Varying a nanobody against a bacterial toxin

A tryptophan marks this site on the target, the cytotoxic translational repressor of a bacterial toxin-antitoxin stability system. It sits in a loop between two serines, near a helix bearing leucines and charged residues.

Target: MSYEVKIKKKVARRLKKLPVNVQKLLFLLIEDLKADGPIQKSWSNFSPLGDDIFHCHLNYRYVACWTHRQGEIEIEVYYVGSREKAPY

Starting nanobody: QLQLVESGGGLVQAGGSLRLSCTASGRVLVAGWFRQGPGKEREFVASIDVVEGRTYYADSVKGRFTISRDNAKNTLYLQMNSLKSEDTAVYYCAKFMPSDDPELLTDARYVDVWGKGTRVTVSS

The two are predicted to dock like this:
Amino acid sequence: MSYEVKIKKKVARRLKKLPVNVQKLLFLLIEDLKADGPIQKSWSNFSPLGDDIFHCHLNYRYVACWTHRQGEIEIEVYYVGSREKAPY
Amino acid sequence: QLQLVESGGGLVQAGGSLRLSCTASGRVLVAGWFRQGPGKEREFVASIDVVEGRTYYADSVKGRFTISRDNAKNTLYLQMNSLKSEDTAVYYCAKFMPSDDPELLTDARYVDVWGKGTRVTVSS
């Protein structure tokens, strides 16, 4: 089963401002989300944040957050940024 | 939860070779090997960071051990040549959180997930 991954417009607009290594990590996470869905146990500190809301750490300083409504193929990445400024 | 399973340990004569494998249940980007000898603390052996394209080795194993990875199989290898009795230990596969700081990629305190270990015994 494959998933469709969308990136919230705010995140997409700021993508090139992220450190290059974080951009690479985000790309790999998106590939895993497309292939395996919203549950990403191999990514560091993966955990649900609430109903249909998930996160993991990309590296020591950066995290990614995404949503997935159960039963749907769409996943939306709505935050990529510093751990300290994360919306959770 | 990500799982790491080591294999390839065993008994080998001094001067011999052995290849350890570590299979991960998912994607691992920065990984390595530590070892713990009898009565000793766990020590760094080698690590590989595929995001930055770098490898690191403890001085005691440089030139004798080679770390490598097979991305298609989520498998990490440690080729151990010219083995010495001092290499006798339980070898642990380890996953690190990715980092720009090489000191974090050689330090057991920054390991995110540990394997259960495989025993290597080097006889004289």
């Amino acid at each position: 089963m494959s998933y469709e991954v969308k990136i919230k417009k705010k995140v997409a607009r700021r993508l090139k401002k992220l450190p290059v290594n974080v951009q690479k990590l985000l790309f790999l996470l998106i590939e895993d989300l497309k292939a395996d869905g919203p549950i990403q146990k191999s990514w560091s500190n993966f955990s649900p944040l609430g109903d249909d809301i998930f996160h993991c750490h990309l590296n020591y300083r950066y995290v990614a957050c995404w949503t997935h409504r159960q039963g749907e193929i769409e996943i939306e990445v709505y935050y990529v940024g510093s751990r300290e400024k994360a919306p959770y | 939860q990500l799982q790491l399973v080591e294999s390839g340990g065993g008994l080998v004569q001094a001067g011999g070779s052995l290849r350890l494998s570590c299979t991960a249940s998912g994607r691992v980007l920065v990984a390595g090997w530590f070892r713990q000898g009898p009565g000793k603390e766990r020590e760094f052996v080698a690590s590989i960071d595929v995001v930055e394209g770098r490898t690191y080795y403890a001085d005691s194993v440089k030139g004798r051990f080679t770390i490598s990875r097979d991305n298609a199989k989520n498998t990490l290898y440690l080729q151990m040549n010219s083995l010495k009795s001092e290499d006798t230990a339980v070898y642990y596969c380890a996953k690190f959180m990715p980092s720009d700081d090489p000191e974090l990629l050689t330090d057991a305190r920054y390991v995110d997930v540990w394997g259960k270990g495989t025993r290597v015994t080097v006889s004289s």

All structures and effects on binding here are computed rather than measured. Numbering runs sequentially along each chain, with no antibody scheme. Each variant is made from, and compared with, the best design so far, initially the starting nanobody.

Q: What do the binder edits R27K and P98V do?

A: Predicted affinity is much lower. R27, in the binding loop CDR1, originally lies against target L28 and forms a salt bridge with target D32, while P98 in CDR3 touches target L25. The variant cannot be placed reliably, although lysine keeps the charge. Either edit could be responsible.

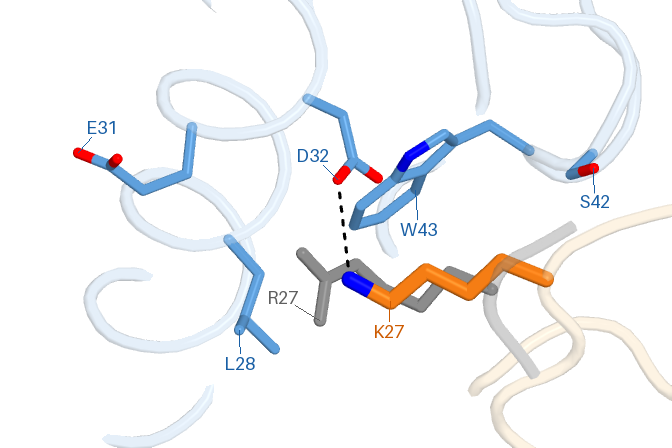
R27K, with the old side chain gray, the new one orange, and target L28, D32 and W43 blue. In every panel, a dashed line is a polar contact in that particular model; the description keeps to bonds found in a majority of the models.

Q: How does E52G in CDR2 fare?

A: It is predicted to destabilize the complex greatly, leaving no dependable binding geometry. Binder E52 only grazes target N21, so its contacts do not explain so large a loss.

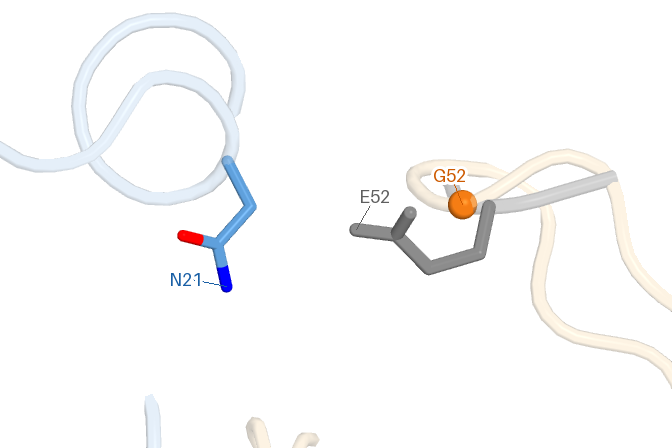
E52G beside target N21.

Q: What about R27H with K95T?

A: Predicted affinity is far lower, and the modelled arrangement is uncertain. The pair replaces both the arginine that meets target D32 and the CDR3 lysine that hydrogen-bonds to target S44. Shorter side chains may fail to reach those partners.

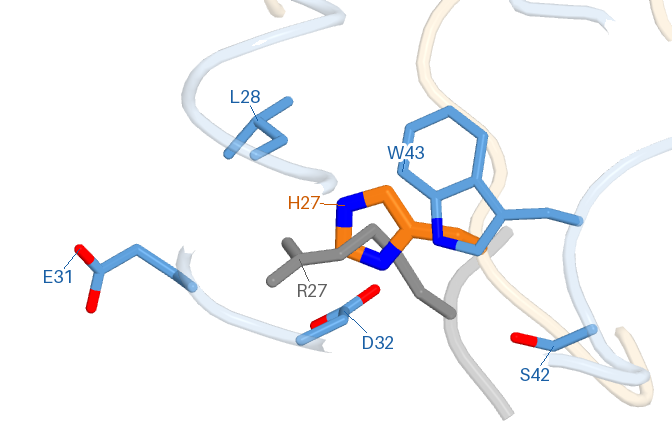
R27H with target L28, D32 and W43.

Q: What follows from L29D and D100Y?

A: They are predicted to destabilize the complex severely. Binder L29 originally nestles against target L28 and W43, and binder D100 hydrogen-bonds to target N21. No trustworthy new contacts emerge, but a charge on that nonpolar patch is plausibly costly.

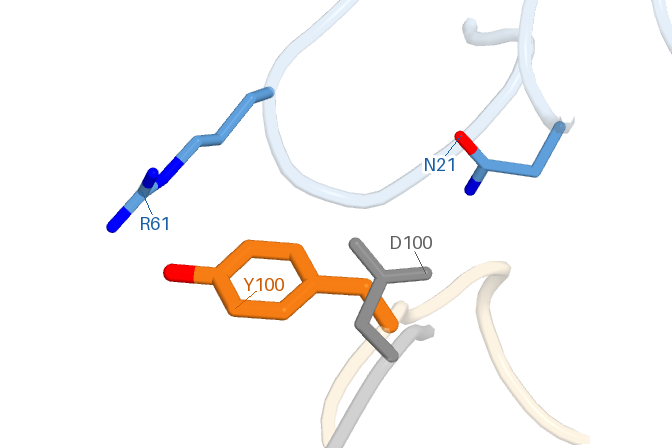
D100Y overlaid on the earlier pose, with target N21 and R61.

Q: How do R27Y and V51L compare?

A: Predicted affinity is much lower, with no clear placement. Tyrosine cannot form the salt bridge to target D32, and leucine enlarges a CDR2 side chain already touching target L25. This variant cannot separate their effects.

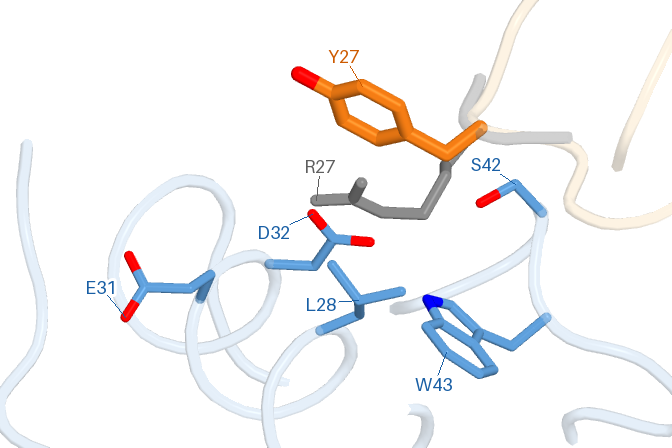
R27Y overlaid on the earlier pose, with target L28 and D32.

Q: What does D107S in CDR3 do?

A: Predicted affinity is essentially unchanged. Neither aspartate nor serine here keeps a steady contact with the target, which probably explains the indifference. The edit is not kept.

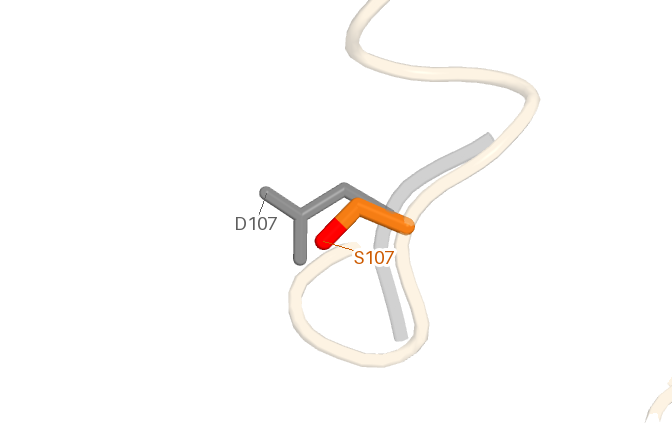
D107S, with no target residue close enough to draw.

Q: And L29N with E52Y?

A: The pair is predicted to destabilize the complex strongly, and its geometry is unresolved. A polar amide replaces the leucine against target L28 and W43, and a bulky ring replaces the glutamate near target N21. Either may be a poor match.

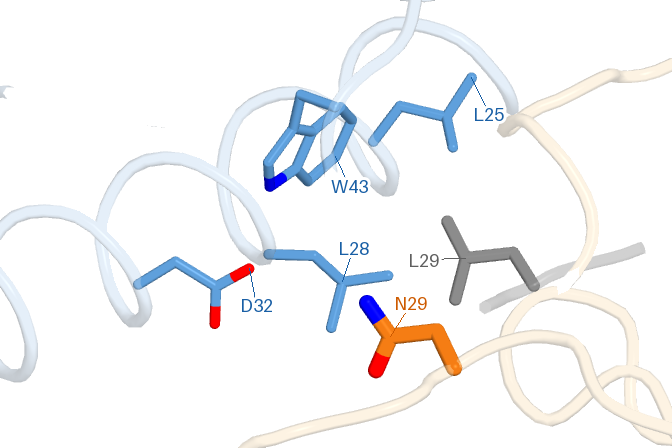
L29N with target L25, L28 and W43.

Q: What happens with G26E and R27N?

A: Predicted affinity is far lower. Binder G26 originally just brushes target S42, while R27 pairs with target D32. The new contacts are uncertain, but a more negative CDR1 could be repelled by that acidic stretch of helix.

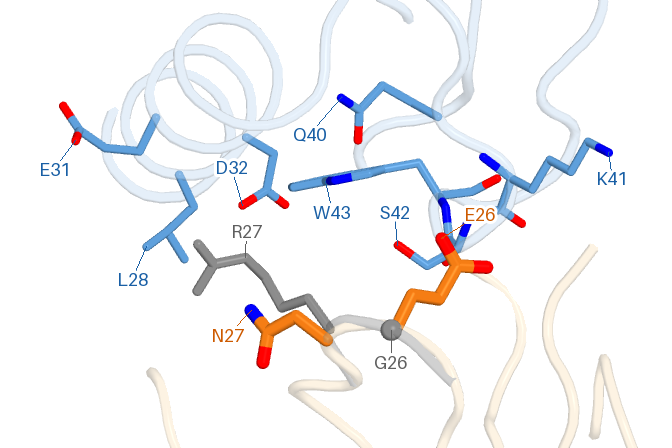
G26E and R27N overlaid on the earlier pose, with target D32 and S42.

Q: How does R27F with D100N perform?

A: It is predicted to destabilize the complex greatly and yields no convincing fit. Phenylalanine offers target D32 no charge partner, whereas asparagine could in principle still hydrogen-bond to target N21. Neither edit is isolated here.

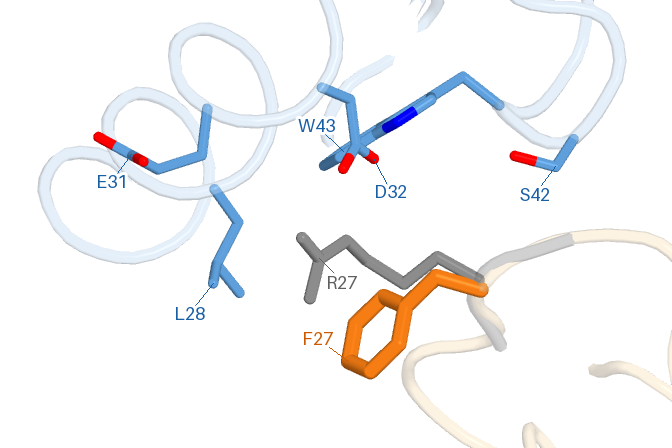
R27F overlaid on the earlier pose, with target L28 and D32.

Q: What does R27Y do alone?

A: Predicted affinity is much lower, again without a reliable placement. This edit suffices for a large loss, so the earlier pairing says little about V51L. An aromatic ring apparently cannot replace arginine's reach past target L28 to the charge of D32.

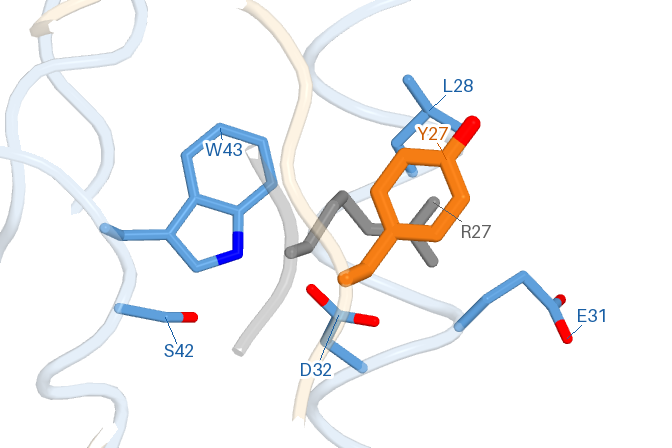
R27Y with target L28, D32 and W43.

Q: What comes of M97H and D100S?

A: They are predicted to destabilize the complex sharply, leaving its arrangement unclear. Binder M97 originally fits against target S44, H57, N59 and Y60, a surface that flexible methionine may follow better than a ring. Serine may also miss D100's hydrogen bond to target N21.

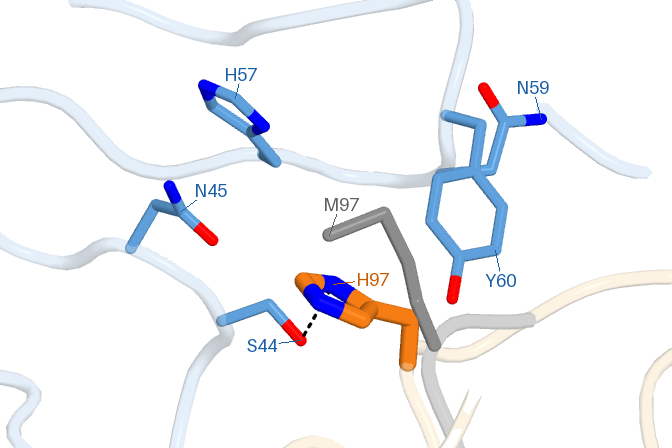
M97H with target S44, H57, N59 and Y60.

Q: How do V50L and G53D in CDR2 fare?

A: Predicted affinity is higher, and this becomes the best design so far. Neither position steadily touches the target before or after, but binder V51 gains a backbone hydrogen bond to target K24. One or both edits may act by adjusting the loop's shape.

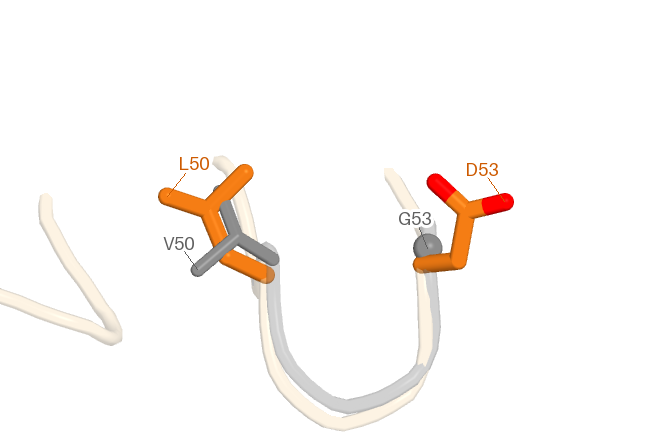
V50L and G53D, with no target residue close enough to draw.

Q: What is the effect of K95L with M97S?

A: Predicted affinity is far lower, and no dependable complex emerges. Leucine's side chain cannot make K95's hydrogen bond to target S44, and serine probably covers little of the surface that M97 occupies. Their shares of the loss are unknown.

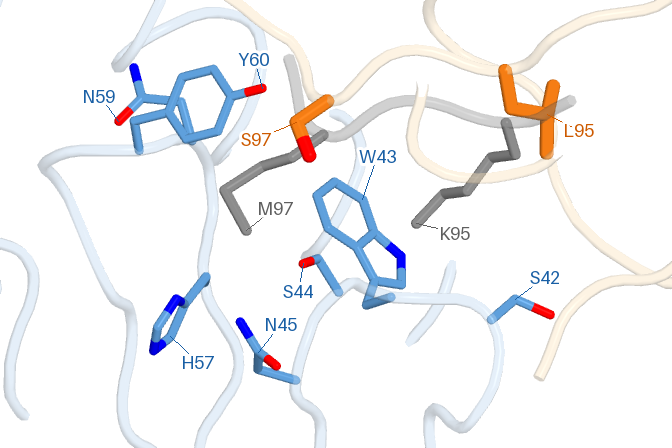
K95L and M97S with target S44, N59 and Y60.

Q: What about L29P?

A: Predicted affinity stays about level, and the edit is not carried forward. Leucine touches target L28 and W43, whereas proline rests on target L25. One nonpolar contact may compensate for the other.

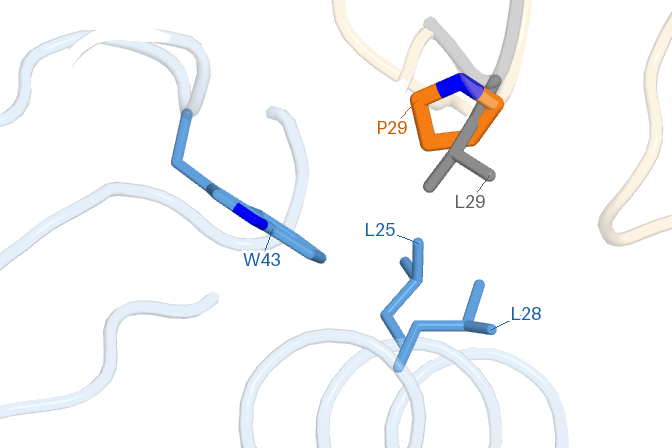
L29P with target L25, L28 and W43.

Q: What do E52K and Y110N do together?

A: They are predicted to destabilize the complex. In the best design so far, binder E52 hydrogen-bonds to target N21 and binder Y110 leans on target Y60. Lysine touches N21 without that bond, and asparagine hardly reaches Y60. These losses seem to outweigh a new contact between binder R27 and target W43.

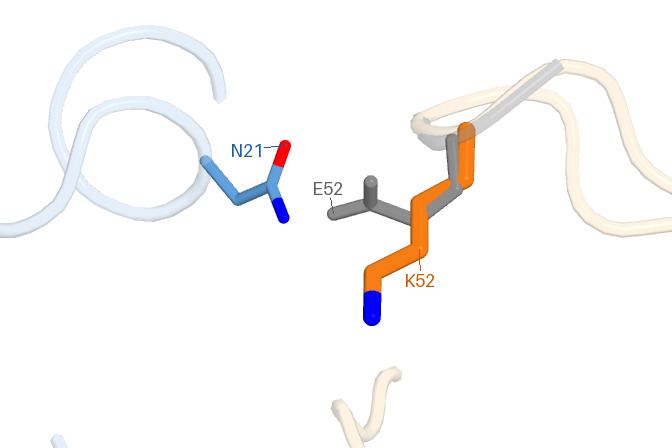
E52K beside target N21.

Q: How does R27V with P98A compare?

A: Predicted affinity is much lower, with the binder's position in doubt. At this stage R27 forms salt bridges with target E31 and D32, while P98 touches target L25 and shares a backbone hydrogen bond with target Y60. Valine removes the charge and alanine loosens the backbone, and either could matter.

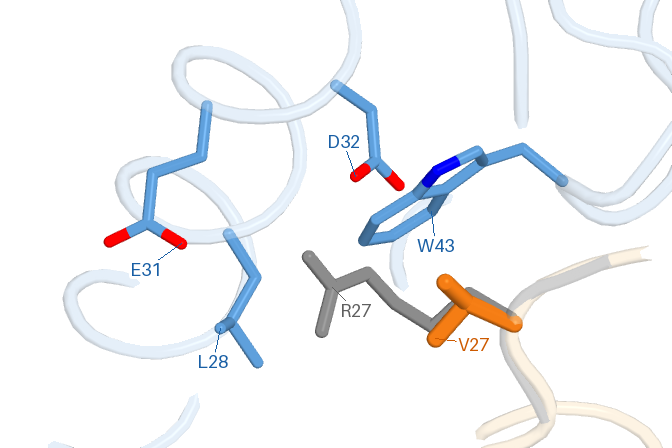
R27V overlaid on the earlier pose, with target E31 and D32.

Q: What follows from G26L and D101N?

A: The pair is predicted to stabilize the complex, and both edits are kept. Where glycine only skims target S42, leucine lies against target K41 and S42. Binder position 101 has no steady contact in either form. Elsewhere, binder V51 gains packing with target K24, and binder E52 settles against target N21 and forms a salt bridge with K24. Binder L2 leaves target S42, and R27 loses its packing against target L28 and D32. The added leucine surface is a plausible cause, but D101N may contribute.

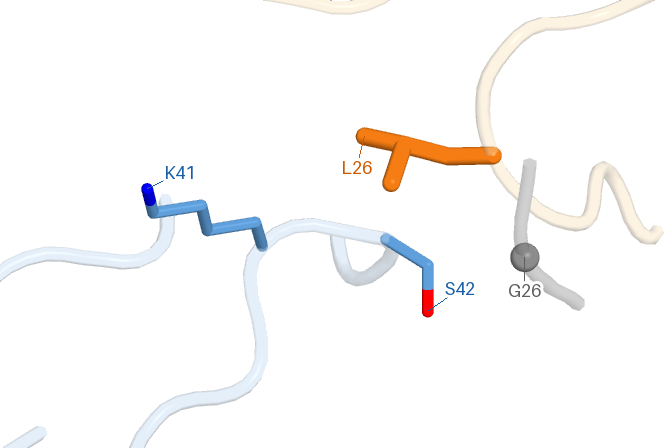
G26L with target K41 and S42.

Q: What does E52N do?

A: Predicted affinity is far lower. Glutamate touches and hydrogen-bonds to target N21 and pairs with target K24, while asparagine holds no steady contact, probably because it is shorter and uncharged. Binder M97 gains contact with target S44, which does not make up the difference.

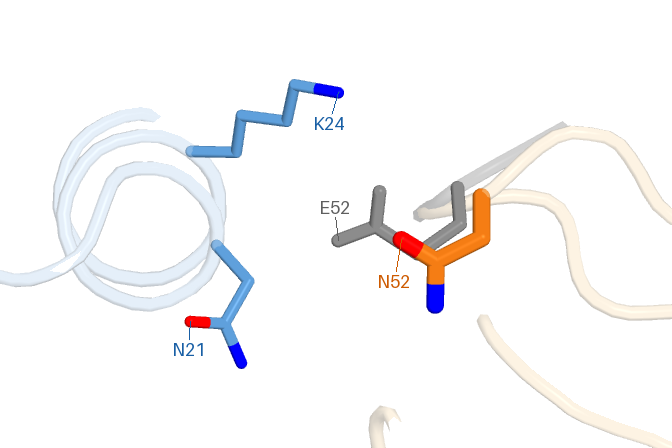
E52N with target N21 and K24.

Q: How does D112E in CDR3 fare?

A: It is predicted to stabilize the complex and is kept. Both acids hydrogen-bond to target S44. Binder M97 gains packing against S44, while binder E52 loses its packing against target N21. The longer side chain may allow a more relaxed hydrogen bond, though the contacts do not settle this.

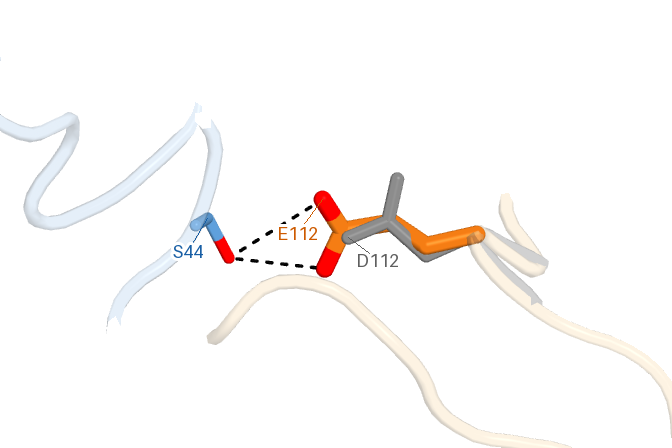
D112E beside target S44.

The best design overall carries G26L, V50L, G53D, D101N and D112E. Its predicted affinity is much higher than the starting nanobody's, and its interface is modelled with confidence.

Final nanobody: QLQLVESGGGLVQAGGSLRLSCTASLRVLVAGWFRQGPGKEREFVASIDLVEDRTYYADSVKGRFTISRDNAKNTLYLQMNSLKSEDTAVYYCAKFMPSDNPELLTDARYVEVWGKGTRVTVSS

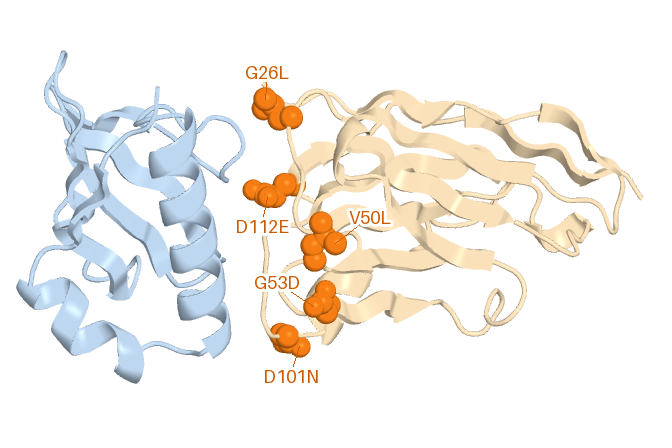
The final complex, with the target pale blue, the binder pale orange, and side chains that differ from the start as orange spheres.

The predictions favor a binder that complements the charges on the target's helix, with arginine at 27 for target D32 and glutamate at 52 for target K24 and N21. Single edits support both choices. Nonpolar binder residues supply the packing: L26 against target K41 and S42, L29 against target L28 and W43 (proline is tolerated), and V51 and P98 against target L25. In CDR3, the favored design offers target S44 hydrogen bonds from K95 and E112, lays flexible M97 across target S44, N59 and Y60, and sets aromatic Y110 against target Y60 and D100 against target N21.

The predictions disfavor replacing binder R27 or E52. They also caution against polar residues at 29 and against giving up K95 or M97, although that evidence comes only from paired edits.